User: The target is the protein NifQ, and the starting design is a 74-residue minibinder. How does it sit on the target?

Target: MLHFPDPFATGPGPVIPAEALGFILAQGLRECAAGLGPLTARLGLSGADLAALRDRFAPGLELPDLDLPRPEAGPDQQAIETLILWRAGVATPEARWLAAILARRSMETRHLWEDLGLPSRPWLSGMIAHFLPGLAAANARNMRWKKFFYRQICSDAAFSLCLSPSCDDCDERAACFAPD

Starting design: SRALELARFAGLLAAVVKLFIALGEISPAEGRELIAQAARLVERNAGKEYEQLQRMLLKLVLKFQREVYIRRHQ

Predicted complex (target, then binder):
């Protein structure tokens, strides 16, 4: 049992939000090199968006698959992306790119910060606070980000939002589909 | 103020609709219908607190998006 809080829980610490995007690109590249799929599929962005993100945050980095479109997203991915955009409070290109990336990686099973290739959980929270301030404010209880996303799209008060089989990744799926 | 908050909602909804039209996830006609549904929701709930209205609008958007997805993949 932990006896002290996460050392980065109360402040920004040494997190550099612009460098977080570089870690994310590097992780996507490692997955491509491992044969897991094209970069557009790993990060949920079109080749054009990947090129723009690279030019901004990792200029000169060579990326594959820049002529490919964004792959079609499933319904849970679409819902999480919409949630992030809705809460972002800004309509910047960075917010659009991160909404797509965060939604795509939320389809994976590992901790979101780890899956993104970030050095630690504070790096994820710091990146979100910087680029998506409204989203950071909405997670006032500091819930794990994937749990927060799935809980938000499958609202406490509205089982009707969760009638789709696309709720398979929801931690509370059994409760949502229980009789009565 | 409430007027400024509602203007932010309208802008946010428009941005989300434009994005999903550009991605081919909804059609322009579907985007117009969503905006119309959102406008009616706001009118019927004019007295609600900002945070409650924001959650109601998000639920509407998510439900609409899921319904379009289901129609396209039936």

Reply: The structures and binding effects described here, however plausible, are predictions rather than measurements. The binder uses its first and third helices. Its Phe9, Leu12, Leu13, Leu57, Leu58 and Val61 gather around the target's Trp86, while its Phe20 and Leu62 rest against target Thr82. Polar contacts flank this hydrophobic patch. Binder Glu25 and Arg66 form salt bridges with target Arg70 and Asp76, respectively, and binder Gln54, Gln65 and His73 hydrogen-bond to target Arg87, Thr82 and Glu72.

User: Does a binder with serine in place of Leu58 and tyrosine in place of Lys63 have a damaged interface?

Reply: Yes, predicted binding suffers greatly, and the start remains the running best. Leu58 lies against the target's Leu83 and Trp86, whereas Lys63 has no lasting contact. The mutant cannot be placed reliably. Losing leucine's hydrophobic bulk is a plausible cause, though neither substitution is tested alone.

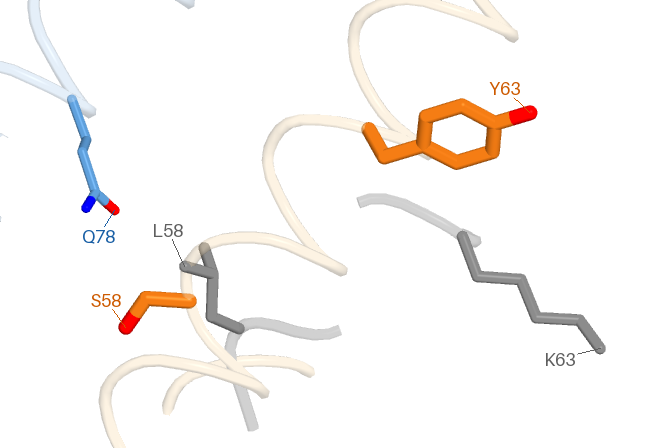
Serine in place of Leu58 and tyrosine in place of Lys63, with the old binder overlaid on the new pose, old side chains gray, new ones orange and target Gln78 blue. Each close-up shows one of several predicted models, with close polar atoms joined by dashes; the text goes by what most predictions agree on, which may be fewer bonds.

User: Is isoleucine in place of Leu12, with glutamine in place of Glu25, bad news for binding?

Reply: Yes, the prediction is very bad news, and neither is kept. Position 12 loses the target's Trp86, and position 25 loses both its salt bridge to target Arg70 and its contact with Gln78. The binder shifts, and its Phe9 and Leu13 also leave the tryptophan. Either substitution could be responsible.

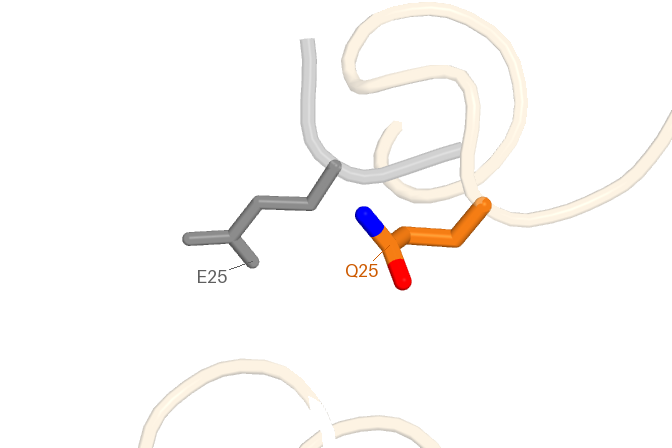
Glutamine in place of Glu25, with the old binder overlaid on the new pose and no target residue near enough to draw.

User: With alanine in place of Leu23, how does the binder compare with the running best?

Reply: It is predicted to bind better and becomes the running best. Leucine touches the target's Arg70, while the smaller alanine has no steady partner. Target Trp86 gains a backbone hydrogen bond with binder Gln54 but loses binder Phe9. These exchanges do not clearly explain the gain.

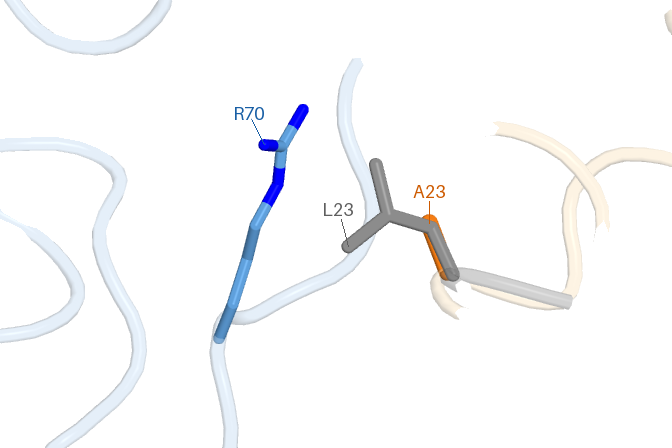
Alanine in place of Leu23, with target Arg70.

User: Does aspartate in place of Leu19 damage the interface?

Reply: Yes, binding is expected to suffer, so leucine stays. In the running best it rests on the target's Leu85 and Arg96. Aspartate forms a salt bridge with that arginine, but gives up Leu85 and sits near the target's negatively charged Glu81, and the pose moves. A charge on so short a side chain may be hard to accommodate.

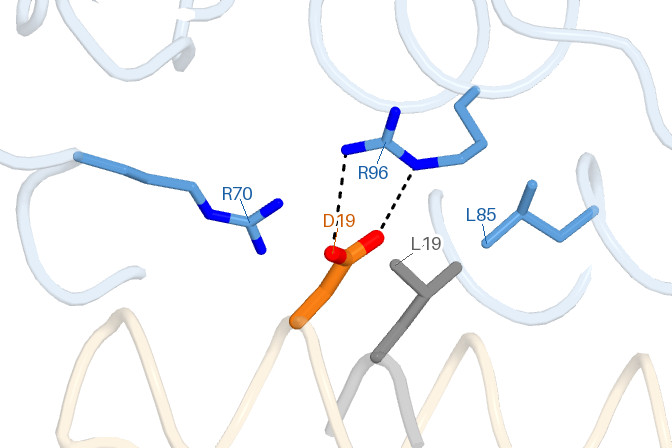
Aspartate in place of Leu19, with target Arg70, Leu85 and Arg96.

User: Is serine in place of Leu19 bad news?

Reply: It is neither good nor bad in the prediction, and is not adopted. Serine trades leucine's packing against target Leu85 and Arg96 for a hydrogen bond to target Glu81. The small, neutral hydroxyl may recover roughly what is lost.

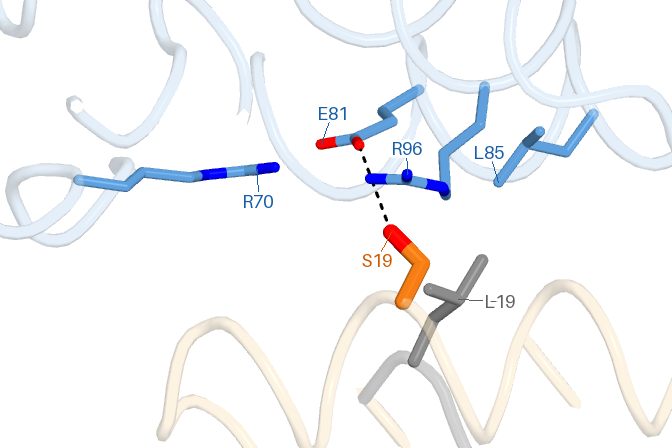
Serine in place of Leu19, with target Arg70, Glu81, Leu85 and Arg96.

User: With leucine in place of Lys59, how does binding compare?

Reply: Modelled binding is comparable, and the running best stands. Lysine has no regular partner, whereas leucine meets the target's Phe159, as does binder Met56. Binder Arg55 also pairs with target Asp156. Added contacts, even chemically well-matched ones, need not improve a design.

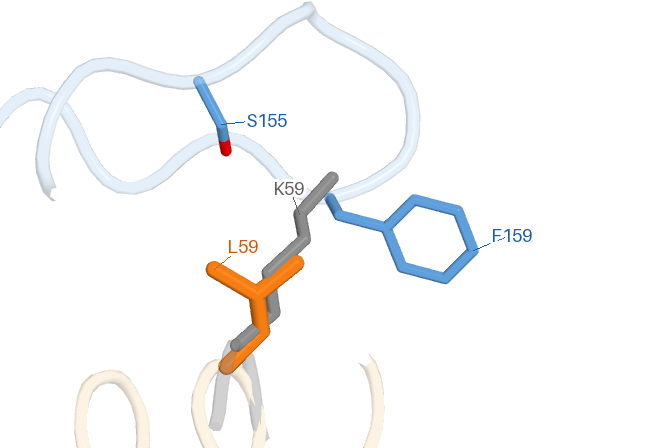
Leucine in place of Lys59, with target Ser155 and Phe159.

User: Does glutamate in place of Leu19 harm the interface?

Reply: No, predicted binding holds, though the running best is unchanged. Glutamate loses the target's Leu85 and approaches its acidic Asp49 and Glu81, but forms salt bridges with its Arg70 and Arg96. Being longer than aspartate, it may better balance repulsion by reaching both arginines.

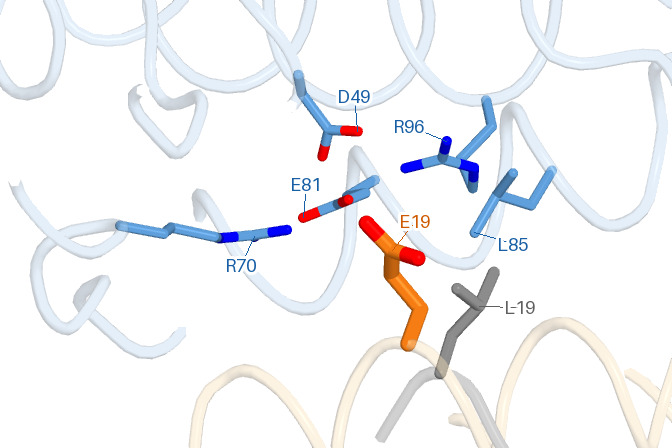
Glutamate in place of Leu19, with target Asp49, Arg70, Glu81, Leu85 and Arg96.

User: Is leucine in place of Arg66 bad news for binding?

Reply: Yes, computed binding is worse, so arginine stays. In the running best it only grazes the target's Pro75. Leucine instead contacts target Leu161, Cys162 and Leu163 in a shifted pose, while binder Leu19, Phe20 and Glu25 lose contacts. The hydrophobic side chain may encourage a less favorable placement.

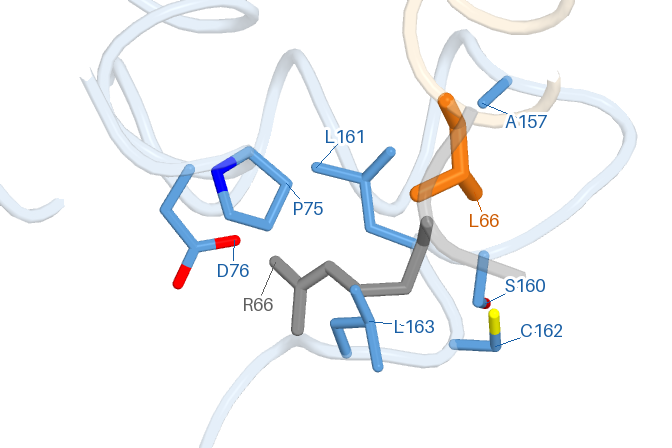
Leucine in place of Arg66, with target residues including Pro75, Asp76, Leu161, Cys162 and Leu163.

User: How does a mutant with threonine in place of Leu12 and asparagine in place of Glu25 compare?

Reply: It is predicted to bind worse and is set aside. Threonine keeps leucine's contact with target Trp86. Asparagine still touches target Gln78 but, lacking a charge, loses the salt bridge to target Arg70. That may contribute, although the two effects are not separated.

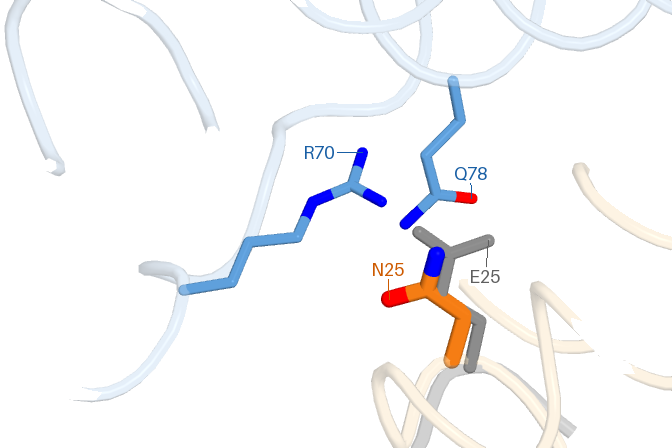
Asparagine in place of Glu25, with target Arg70 and Gln78.

User: Do tyrosines in place of Val61 and Arg66 damage the interface?

Reply: Yes, predicted binding suffers severely, and both are dropped. Valine lightly brushes target Thr82 and Trp86, and arginine brushes target Pro75. The mutant has no trustworthy pose, so crowding by the large rings is only a guess.

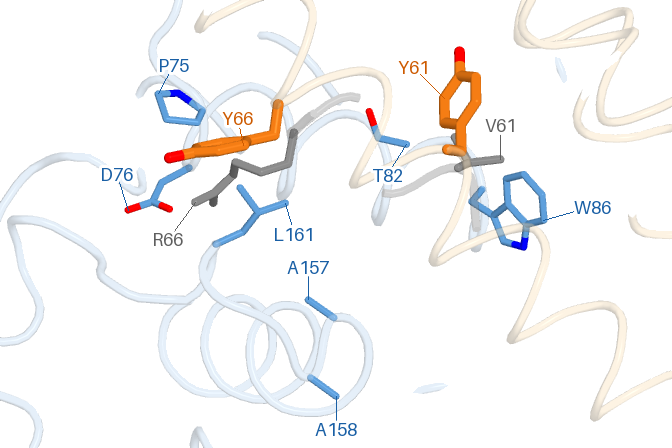
Tyrosines in place of Val61 and Arg66, with target residues including Pro75, Asp76, Thr82 and Trp86.

User: Are valines in place of Leu12 and Arg66 bad news?

Reply: Yes, modelled binding is far worse, and neither carries forward. Val12 retains the contact with target Trp86, while Val66 loses arginine's faint touch on target Pro75. The binder moves, its Leu13 leaving the tryptophan and its Leu19 leaving target Leu85 and Arg96. Valine branches near the backbone and suits helices less well, which could play a part.

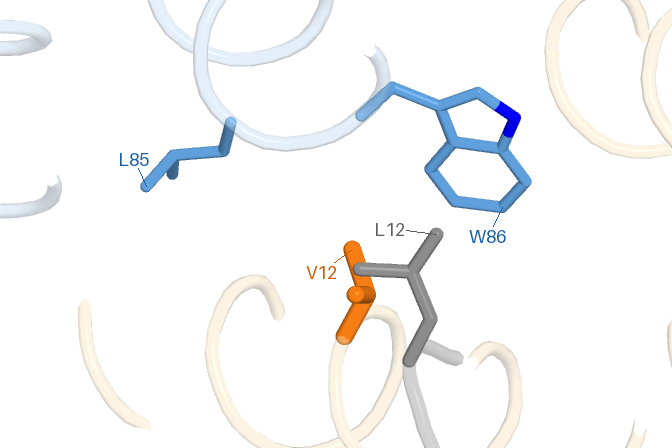
Valine in place of Leu12, with target Leu85 and Trp86.

User: With aspartate in place of Gln54 and serine in place of Gln65, how does the binder compare?

Reply: It is expected to bind worse, so both glutamines stay. Gln54 hydrogen-bonds to target Trp86 and Arg87, and aspartate keeps both partners, now with a salt bridge to the arginine, though it no longer packs against the tryptophan. Ser65 loses the hydrogen bond to target Thr82 and scarcely reaches target Gln78. The pose shifts, suggesting that length matters at one or both positions.

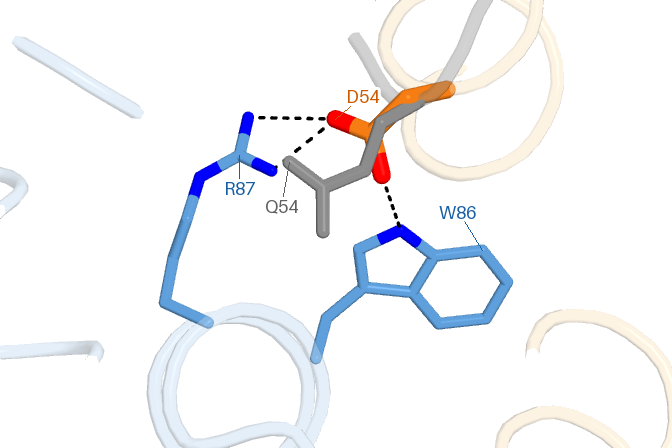
Aspartate in place of Gln54, with target Trp86 and Arg87.

User: Does isoleucine in place of Leu12, with glutamine in place of Leu19, hurt the interface?

Reply: No, binding is predicted to hold, without displacing the running best. Isoleucine maintains contact with target Trp86, and glutamine stays against target Arg96 while losing Leu85. Position 19 again appears to tolerate a polar side chain.

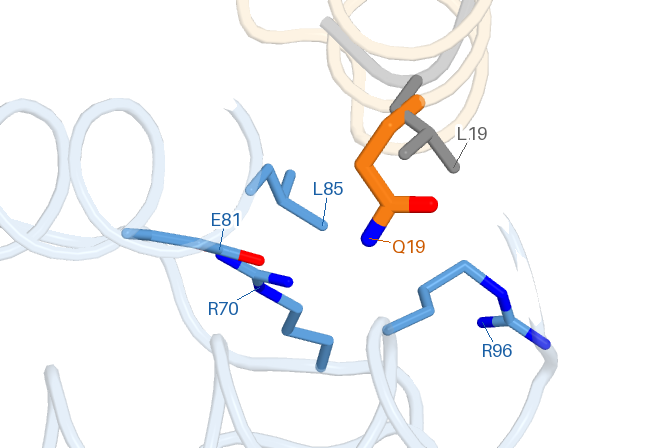
Glutamine in place of Leu19, with target Arg70, Glu81, Leu85 and Arg96.

User: Is isoleucine in place of Leu12, with threonine in place of Glu49, bad news?

Reply: The predicted effect is neither good nor bad, and neither is retained. Isoleucine lies against target Trp86 as leucine does, and binder loop position 49 has no stable target contact either way. Isoleucine's tolerance here casts suspicion on its earlier partner, Gln25, although that mutant also differs at position 23.

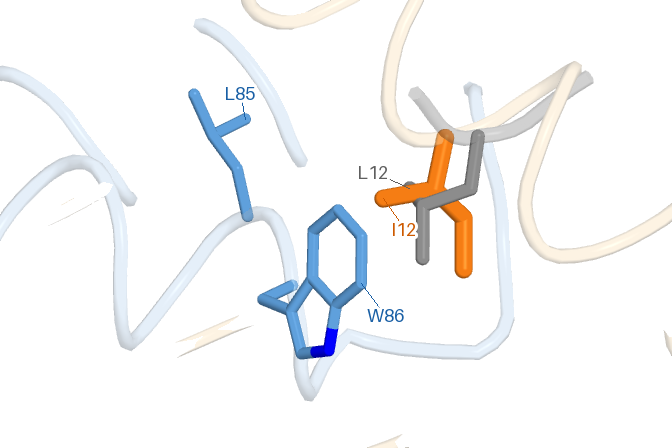
Isoleucine in place of Leu12, with target Leu85 and Trp86.

User: How does binding compare with tyrosine in place of Leu19 and glutamine in place of Leu58?

Reply: It is computed to be far worse, and both leucines remain. Between them they cover the target's Leu83, Leu85, Trp86 and Arg96, whereas the mutant's placement is too uncertain to assign contacts. Both mutants with a polar residue at 58 fare this way, suggesting a need for hydrophobic packing, though each carries another substitution.

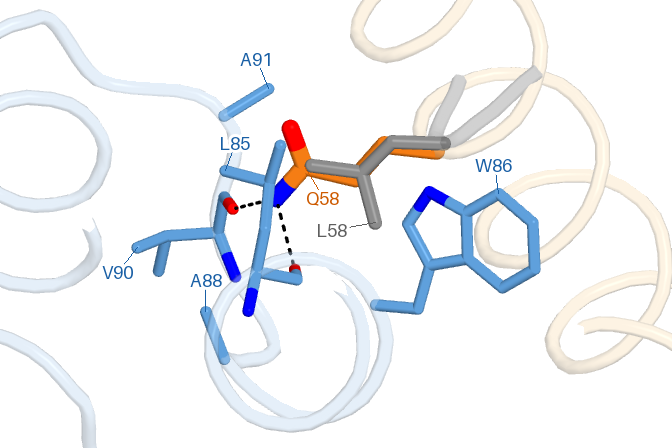
Glutamine in place of Leu58, with the old binder overlaid on the new pose and target Leu85, Trp86, Ala88, Val90 and Ala91.

User: Does threonine in place of Leu12, with tyrosine in place of Ala15, damage the interface?

Reply: No, predicted binding benefits, and this becomes the running best. Threonine preserves the contact with target Trp86, and tyrosine reaches target Ala91 where alanine has no steady partner. The ring may usefully widen the interface, but its effect is not isolated. The gain comes despite losing the salt bridge between binder Glu25 and target Arg70, so that bridge appears dispensable here.

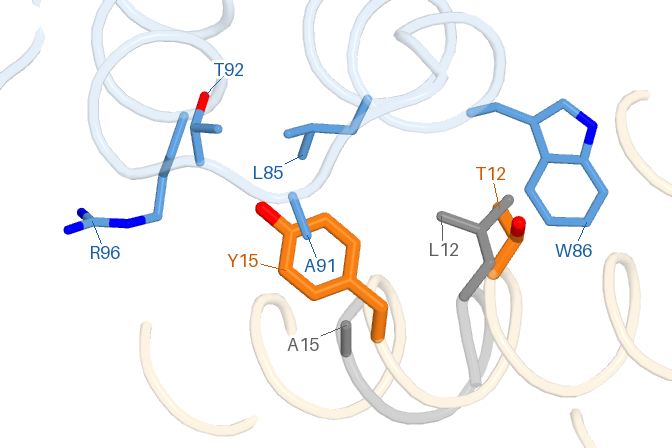
Threonine in place of Leu12 and tyrosine in place of Ala15, with target Leu85, Trp86, Ala91, Thr92 and Arg96.

User: Is leucine in place of Ala23 bad news for binding?

Reply: No, expected binding is about the same, and alanine stays. Leucine restores the contact with target Arg70 that alanine lacks. Alanine's earlier advantage may therefore depend on the surrounding sequence.

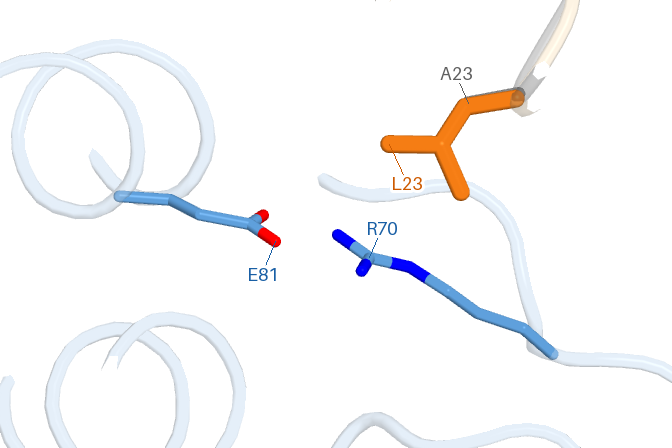
Leucine in place of Ala23, with target Arg70 and Glu81.

User: With glutamate in place of Leu19 and methionine in place of Phe20, how does the binder compare?

Reply: It is predicted to bind slightly better, and both are kept. Glutamate lies against target Leu85 and Arg96 as leucine does, while methionine touches target Thr82 more lightly than phenylalanine. Binder Val16 gains target Leu85, and binder Gln65 hydrogen-bonds to the backbone of target Gln78. Modest repacking may explain the edge, with neither substitution clearly responsible.

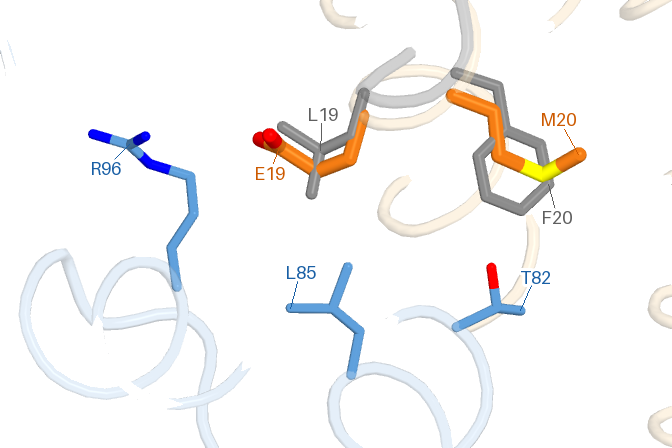
Glutamate in place of Leu19 and methionine in place of Phe20, with target Thr82, Leu85 and Arg96.

User: Which design is best overall?

Reply: The one carrying Thr12, Tyr15, Glu19, Met20 and Ala23 is predicted to bind far better than the start, with a confidently modelled interface.

Its sequence is: SRALELARFAGTLAYVVKEMIAAGEISPAEGRELIAQAARLVERNAGKEYEQLQRMLLKLVLKFQREVYIRRHQ

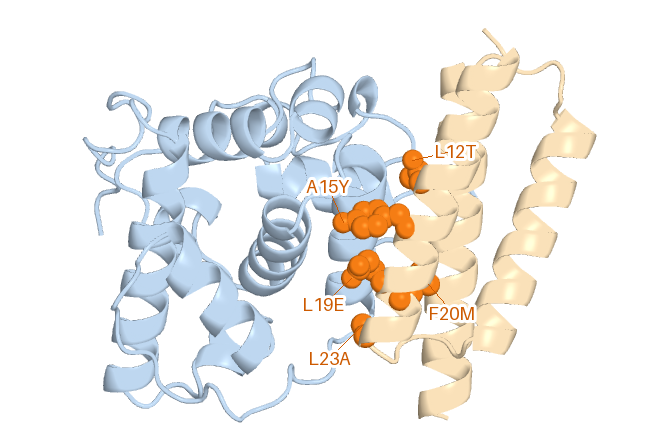
The whole final complex, with the target pale blue, the binder pale orange and side chains that differ from the start as orange spheres.

User: What does this target want from a binder?

Reply: The predictions favor a largely hydrophobic cradle for target Trp86, built from binder positions 12, 13, 16, 57, 58 and 61, with binder Leu62 covering target Ala79 and Thr82. Position 12 can take leucine, isoleucine or threonine in suitable company, and threonine does well alongside a tyrosine at 15 that reaches target Ala91. Around this core, they favor glutamines at binder positions 54 and 65, hydrogen-bonding to target Arg87 and Thr82, plus glutamate at 25 and arginine at 66, which pairs with target Asp76 in the final design. Binder position 19 accepts leucine, serine, glutamine or glutamate, and alanine suffices at 23.

They disfavor aspartate at 19 and leucine at 66. On the less certain evidence of paired substitutions, they also argue against polar residues at 58, bulky rings at 61 and 66, neutral amides at 25, and shortening the two glutamines.